# Designing a nanobody against a TF-B3 domain-containing protein

The target is a TF-B3 domain-containing protein from Liquidambar formosana.

Target sequence: MAAFDLNSYPWAIRKQLTASDVNGSSRLLLPTESVEDHVLTYFDQLRIAEIESKRGARVVVRDVDTNSEHHLTFKRWPSTNSYVLINNWKHDFVRRKNLRQGDEILLLWNRSESAFYFSALLHHAAAI

Starting nanobody, numbered sequentially along the chain: QVQLVESGGGLVQAGGSLRLSCAASGSISSIRSEGWYRQAPGKQRELVATISSDGSTNYADSVKGRFTISRDNAKNTVYLQMNSLKPEDTAVYYCRHFGYSGGRYRRYWGQGTQVTVSS

Folding the sequences together gives this model.
Amino acid sequence: MAAFDLNSYPWAIRKQLTASDVNGSSRLLLPTESVEDHVLTYFDQLRIAEIESKRGARVVVRDVDTNSEHHLTFKRWPSTNSYVLINNWKHDFVRRKNLRQGDEILLLWNRSESAFYFSALLHHAAAI
Amino acid sequence: QVQLVESGGGLVQAGGSLRLSCAASGSISSIRSEGWYRQAPGKQRELVATISSDGSTNYADSVKGRFTISRDNAKNTVYLQMNSLKPEDTAVYYCRHFGYSGGRYRRYWGQGTQVTVSS
Repeated sequence: MAAFDLNSYPWAIRKQLTASDVNGSSRLLLPTESVEDHVLTYFDQLRIAEIESKRGARVVVRDVDTNSEHHLTFKRWPSTNSYVLINNWKHDFVRRKNLRQGDEILLLWNRSESAFYFSALLHHAAAI
Repeated sequence: QVQLVESGGGLVQAGGSLRLSCAASGSISSIRSEGWYRQAPGKQRELVATISSDGSTNYADSVKGRFTISRDNAKNTVYLQMNSLKPEDTAVYYCRHFGYSGGRYRRYWGQGTQVTVSS
């Protein structure tokens, strides 16, 4: 793919990274209603049961910026009634892409591939 | 067509108790998670309590030890027992369900019930 146009993707989930998304805990916290409306509404009951389990659901996250594939865990976080990507979030995204608080991430659930598509807009590199 | 109906709100003096109920009407093939939120005037809606399908519960720090969420599956009803009420608990309380209805997972909100705690 020689030229991805980020504006042509139907990015349904957008989030500015918080301190907790890039520090310590190795999890990306996702906006609950965006996930419900744009991801979970397409899941069957078996897949929903996986994301509610202690183990969570294994998912592929494709980084369109680097044309790379990563394996994370997608699950419900009951204490905040929210959803997270965990296991390899810090290593495969925060450290690899030098993500920092205030950077914006974009996510799309691709139904045909059953995978997340990911892109990041790095605000810290352009500005102060 | 699922509707959530809250009841049990009202005016109560500080230190008092109220029990909110949220009854689901309509066809729900499953309920995955349920919760209570509240919104005070001029503030954003905030999470108060959740109960998961396995019965585990979670509470906002501001209400821990005073509020208890529970569920009666036979009546398709979720409760919020509110004890030791404070004026800061004054808000409209909304119940929320996320579950399978009409062939897909959907989010439902109740209409809200007013809770007013006088000093």

Nothing here was measured in a lab: all structures and effects on binding are computed predictions.

## 1. Tyr105→Lys

With Tyr105→Lys in CDR3, the nanobody scored far below the starting design in silico. The tyrosine had packed against the target's Gln45 and Ile48 while its backbone hydrogen-bonded to Thr41. The lysine variant could not be placed reliably on the target, perhaps because a flexible, charged chain is a poor replacement for a ring lying against isoleucine.

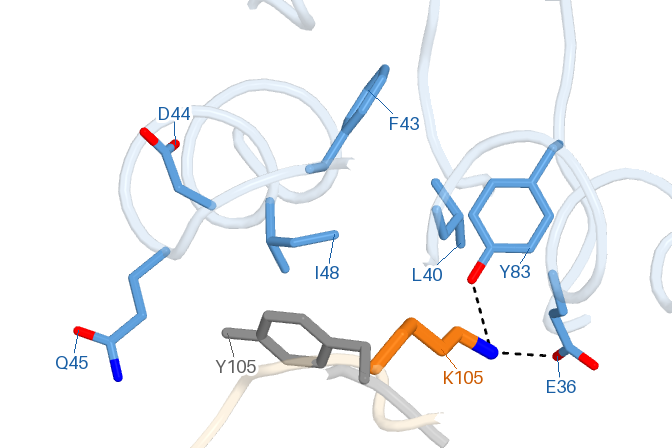
Tyr105→Lys near the target's Leu40, Gln45 and Ile48, with the old side chain in gray, the new one in orange and target residues in blue. Throughout, dashed lines are the polar contacts of just the one model drawn; only those that persist from model to model count as bonds in the text.

## 2. Ser33→Glu

The CDR1 substitution Ser33→Glu was predicted to bind much more weakly than the starting design. Serine had only grazed the target's Arg76 and Asn81. Glutamate might have paired with that arginine, but no convincing complex emerged, so the longer side chain may not have fitted.

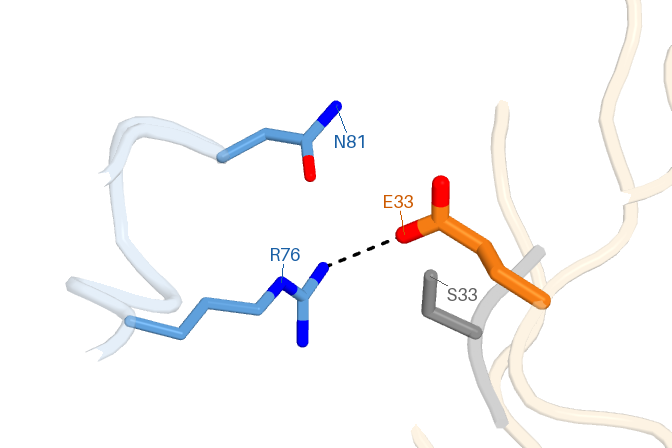
Ser33→Glu beside the target's Arg76 and Asn81.

## 3. Phe98→Arg

Phe98→Arg, in CDR3, underperformed the starting design by a wide margin in silico. The phenyl ring had rested on the target's Glu36 and Leu40. Although arginine complements glutamate in charge, the variant's binding mode was uncertain, suggesting that a nonpolar surface mattered more here.

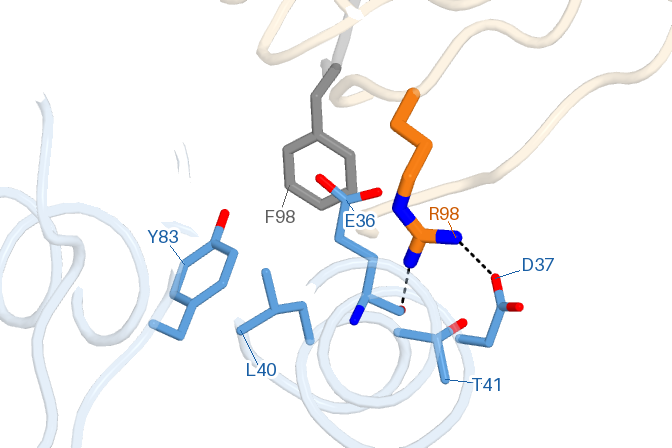
Phe98→Arg with the target's Glu36, Asp37 and Leu40.

## 4. Arg96→Gln

Predicted binding fell far below the starting design's with Arg96→Gln in CDR3. Arginine had formed a salt bridge with the target's Glu36, which the shorter, neutral glutamine cannot do. No dependable pose was found, probably reflecting the loss of that charge pair.

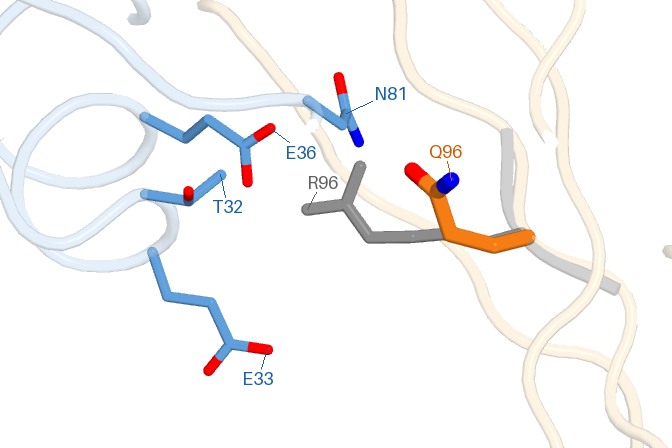
Arg96→Gln overlaid on the earlier design's pose, near the target's Glu33 and Glu36.

## 5. Ser33→Arg

Ser33→Arg scored far below the starting design and left the modelled complex unresolved. It put a long, positive side chain where serine had brushed the target's Arg76 and Asn81. Repulsion from Arg76 was possible, but since glutamate had also fared badly, crowding was the simpler inference.

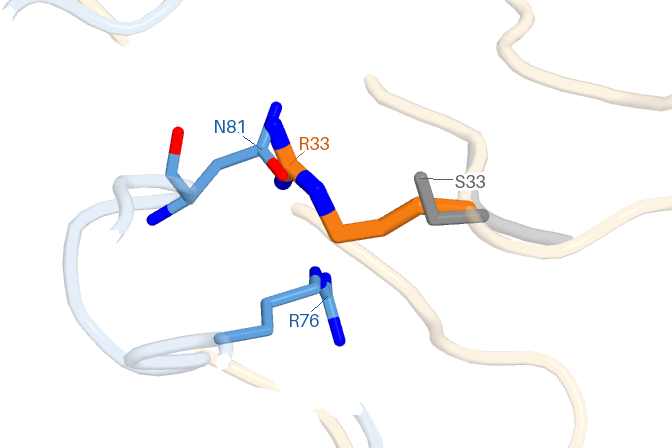
Ser33→Arg overlaid on the earlier design's pose, beside the target's Arg76 and Asn81.

## 6. Arg32→Ser

The CDR1 substitution Arg32→Ser was predicted to bind more tightly than the starting design, and became the best design so far. Arginine had packed on the target's Ile48 and formed a salt bridge with Glu52; serine hydrogen-bonded to Glu52 instead.

Elsewhere, the binder's Ser30 gained packing against the target's Gln45, as did its Thr50 against Asn81, while its Arg104 lost a hydrogen bond to Thr41. The smaller residue may have let the nanobody settle into a better fit, outweighing the lost salt bridge.

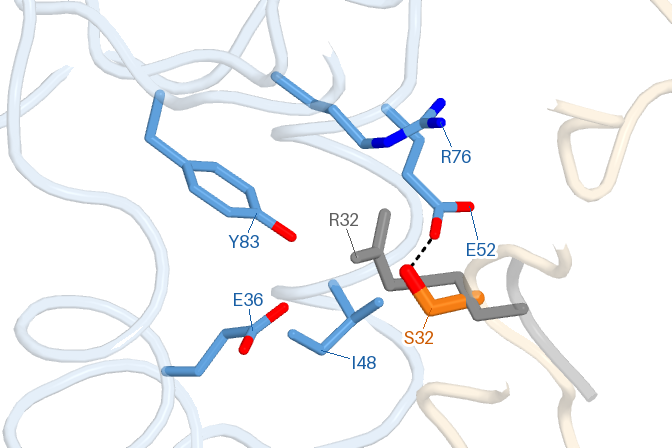
Arg32→Ser near the target's Ile48, Glu52 and Arg76.

## 7. Phe98→Tyr

Added to the Ser32 design, Phe98→Tyr caused a large drop in predicted binding. Tyrosine still packed on the target's Glu36 and also hydrogen-bonded to it, but no longer lay against Leu40. The binder's Arg96 lost its salt bridge to Glu36, and the packing recently gained by Ser30 and Thr50 disappeared.

The binder's Tyr100 picked up hydrogen bonds to the backbone of the target's Phe43 and Asp44, plus packing on Asp44, without making up the difference. The added hydroxyl seems to have shifted the interface at the expense of more valuable contacts.

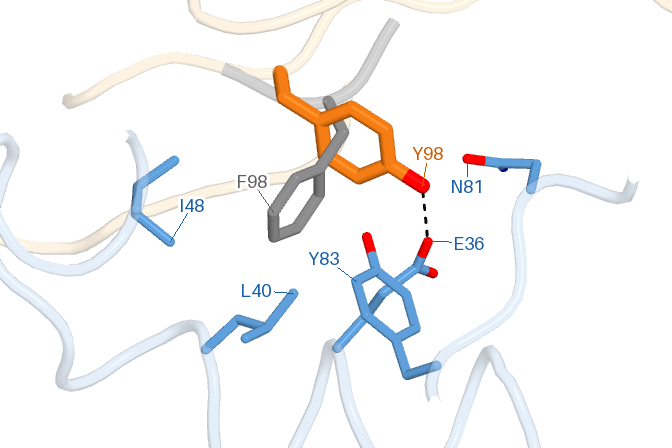
Phe98→Tyr with the target's Glu36, Leu40 and Tyr83.

## 8. Arg107→Phe

Arg107→Phe, in CDR3, greatly underperformed the best design so far in silico. Arginine had packed on the target's Glu33 and formed salt bridges with Glu33, Glu36 and Asp37, an acidic patch on a helix. Phenylalanine offers bulk without charge, which probably explains why no credible binding mode was found.

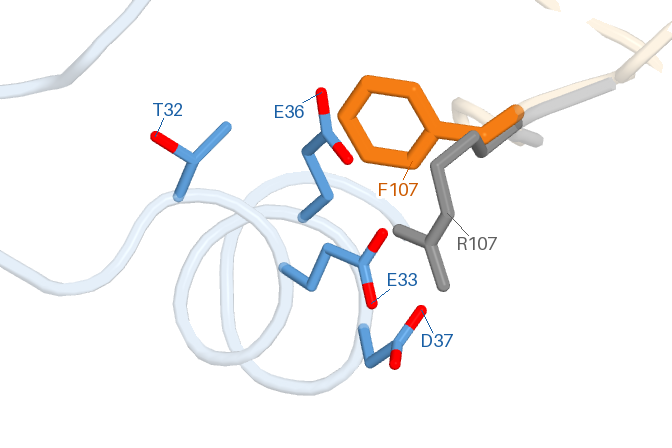
Arg107→Phe overlaid on the earlier design's pose, facing the target's Glu33, Glu36 and Asp37.

## 9. Arg107→Ser

The Arg107→Ser variant was predicted to bind far more weakly than the best design so far, and its placement was unreliable. Serine is polar, but has neither arginine's reach nor its charge for engaging the target's Glu33, Glu36 and Asp37. Polarity alone appeared insufficient.

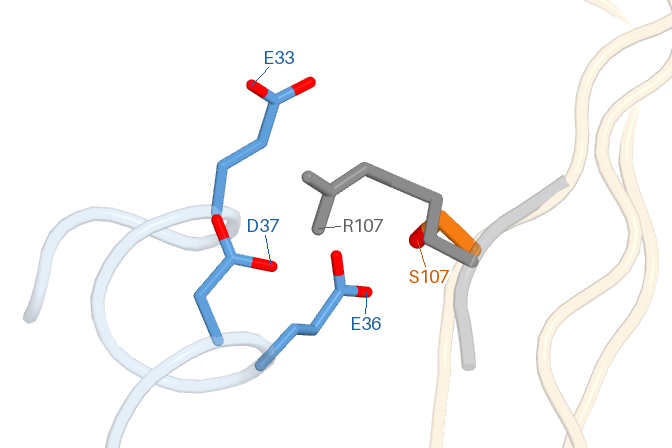
Arg107→Ser overlaid on the earlier design's pose, near the target's Glu33, Glu36 and Asp37.

## 10. Phe98→Gln

Phe98→Gln scored far below the best design so far in silico. A flexible amide replaced the ring that had covered the target's Glu36 and Leu40, and no clear pose resulted. Arginine, tyrosine and glutamine had all added polarity here, pointing to a preference for a nonpolar side chain.

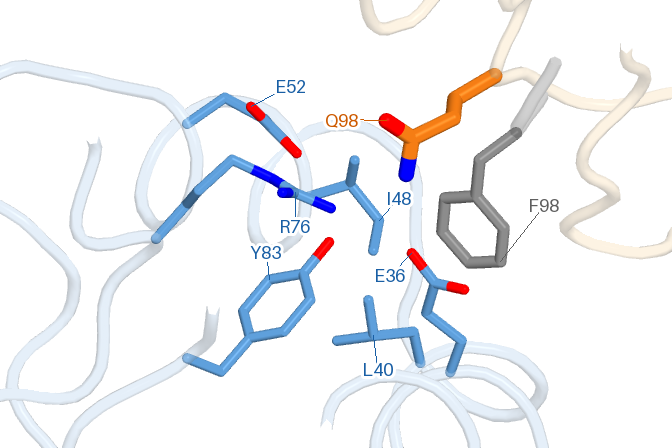
Phe98→Gln near the target's Glu36, Leu40 and Ile48.

## 11. Glu34→Arg

With Glu34→Arg in CDR1, the variant outperformed the Ser32 design in silico and became the best design so far, carrying both substitutions forward. Neither residue touched the target consistently, so contacts did not explain the gain. The charge reversal might have suited the target's acidic face at a distance, or changed how the loop was supported.

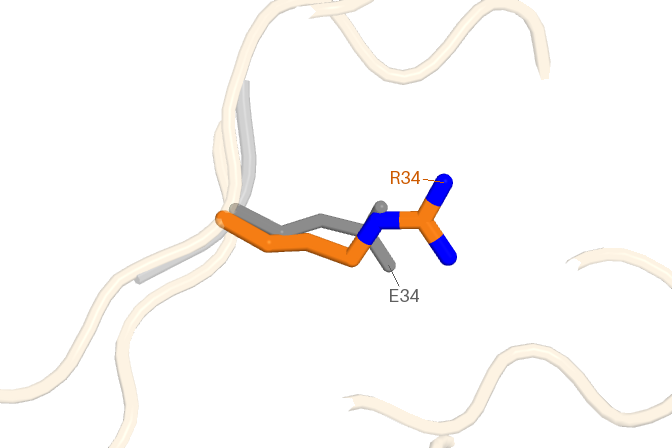
Glu34→Arg, with no target residue close enough to be drawn.

## 12. Ser32→Arg

Restoring the original residue with Ser32→Arg, now alongside Arg34, made predicted binding much weaker than in the best design so far. Serine had hydrogen-bonded to the target's Glu52, whereas this variant had no trustworthy pose. Arg32 had been accommodated in the starting design, so nearby Arg34 may have made its bulk or charge harder to tolerate.

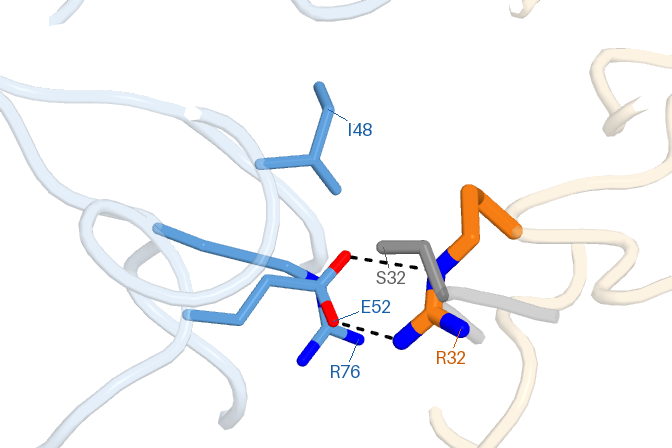
Ser32→Arg beside the target's Ile48, Glu52 and Arg76.

## 13. Arg107→Ile

Arg107→Ile left the nanobody scoring far below the best design so far, without a well-defined modelled complex. A branched hydrocarbon cannot replace salt bridges to the target's Glu33, Glu36 and Asp37. Aromatic, small polar and aliphatic replacements had now fared alike, implicating the missing positive charge.

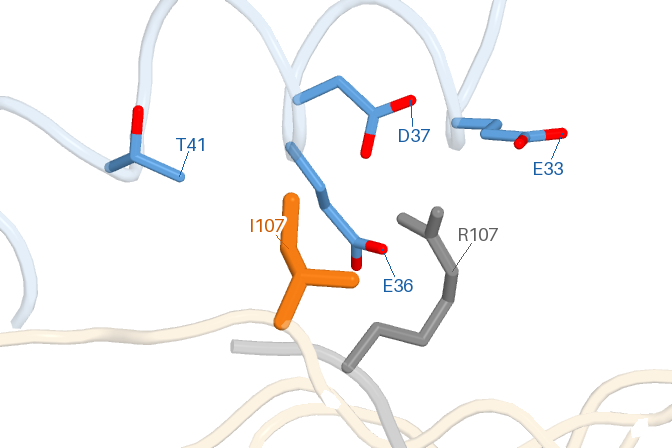
Arg107→Ile facing the target's Glu33, Glu36 and Asp37.

## 14. Tyr105→Met

The Tyr105→Met variant was predicted to bind more weakly than the best design so far. Methionine kept the packing on the target's Ile48 and added Leu40, but lost the contact with Gln45 and the backbone hydrogen bond to Thr41. The binder's Ser53 also lost its hydrogen bond to the target's Glu52. Hydrophobic character seemed to cover only part of the tyrosine's role.

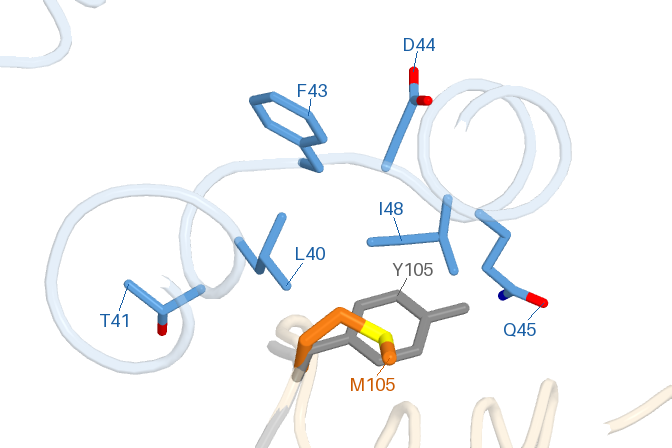
Tyr105→Met among the target's Leu40, Thr41, Gln45 and Ile48.

## 15. Ser33→Tyr

In silico, Ser33→Tyr underperformed the best design so far. Where serine had made only glancing contact, tyrosine packed on the target's Arg76 and Asn81 and hydrogen-bonded to Glu36 and Asn81. However, the hydrogen bond from the binder's Ser53 to the target's Glu52 disappeared. Making room for the ring may have cost more than its new contacts supplied.

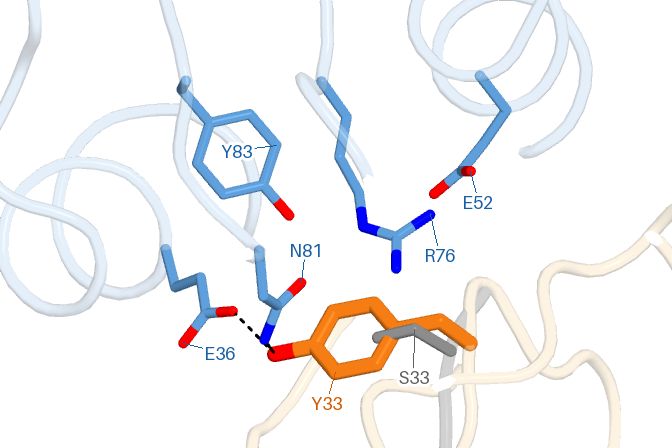
Ser33→Tyr with the target's Glu36, Arg76 and Asn81.

## 16. Tyr105→Arg

Tyr105→Arg was predicted to bind far more weakly than the best design so far. As with lysine, giving up the ring that lay on the target's Gln45 and Ile48 left the binding mode in doubt. The milder loss with methionine suggested that this spot tolerated a nonpolar chain better than a positive one.

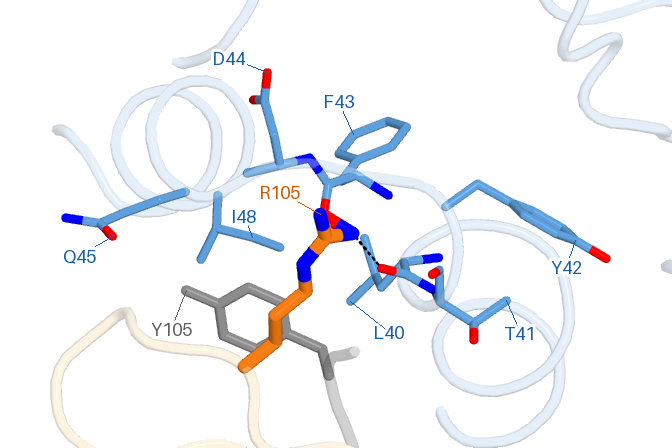
Tyr105→Arg near the target's Thr41, Gln45 and Ile48.

## 17. Ser32→Lys

Predicted binding dropped sharply from the best design so far with Ser32→Lys. Lysine could in principle have turned serine's hydrogen bond with the target's Glu52 into a salt bridge, but the variant did not dock convincingly. Like arginine, it may have been too long for the space.

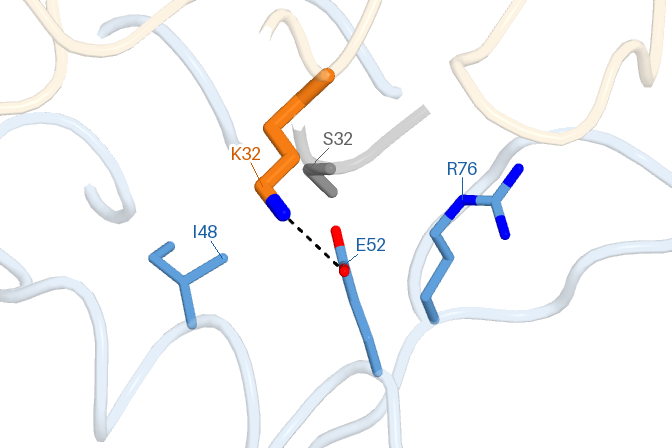
Ser32→Lys beside the target's Ile48, Glu52 and Arg76.

## 18. Tyr100→Ser

The CDR3 substitution Tyr100→Ser scored below the best design so far in silico. Tyrosine had only skimmed the target's Gln45, and serine made no lasting contact. So light a touch hardly explained the loss; the ring may also have helped shape the loop.

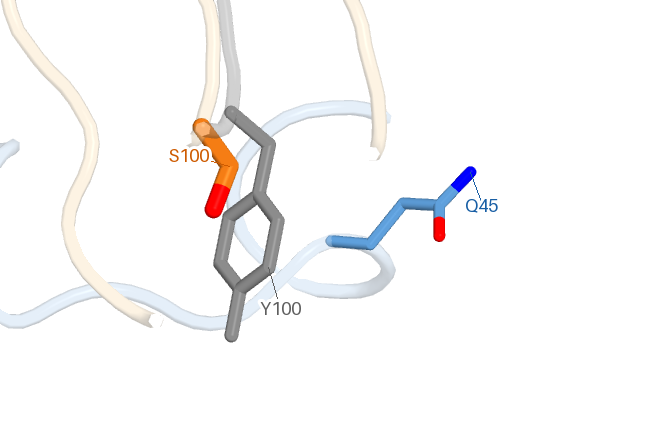
Tyr100→Ser near the target's Gln45.

## What this target wants from a binder

The best design overall came from variant 11 and combined Arg32→Ser with Glu34→Arg. It was predicted to bind far more tightly than the starting nanobody, with moderate confidence in the modelled interface.

Final sequence: QVQLVESGGGLVQAGGSLRLSCAASGSISSISSRGWYRQAPGKQRELVATISSDGSTNYADSVKGRFTISRDNAKNTVYLQMNSLKPEDTAVYYCRHFGYSGGRYRRYWGQGTQVTVSS

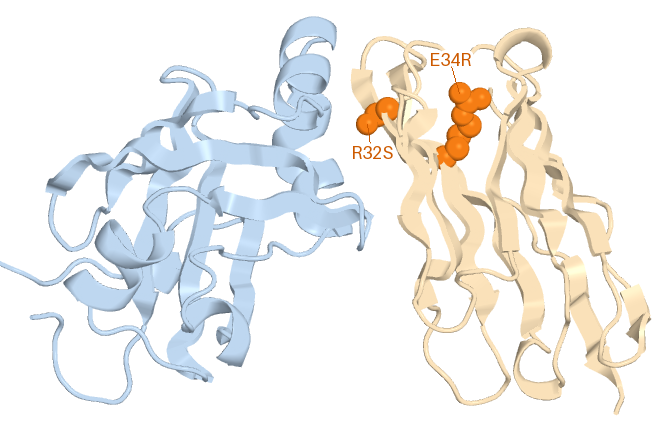
The final complex, with the target in pale blue, the nanobody in pale orange and the side chains changed by Arg32→Ser and Glu34→Arg as orange spheres.

In CDR3, the predictions favor positive charge aimed at the acidic helix: the binder's Arg96 at the target's Glu36, and Arg107 at Glu33, Glu36 and Asp37. Alongside, they favor aromatic packing, with the binder's Phe98 on the target's Glu36 and Leu40, and Tyr105 on Gln45 and Ile48. Tyrosine is also preferred to serine at binder position 100.

In CDR1, they favor small side chains at 32 and 33, with Ser32 hydrogen-bonding to the target's Glu52, and arginine over glutamate at 34.

Other modelled contacts were never tested by substitution. The binder's Ser30, Tyr37, Ser52 and Ser53 hydrogen-bonded to the target's Gln45, Asn81, Arg76 and Glu52, respectively. Its Leu47, Thr50 and Asn58 packed along the target's Pro78 to Asn81.

The predictions argue against removing the charge at binder positions 96 or 107, adding polarity at 98, putting a positive side chain at 105, or enlarging 32 or 33. They also caution against chasing extra contacts: tyrosine at 33 or 98 made new hydrogen bonds, yet each displaced existing interactions and weakened predicted binding.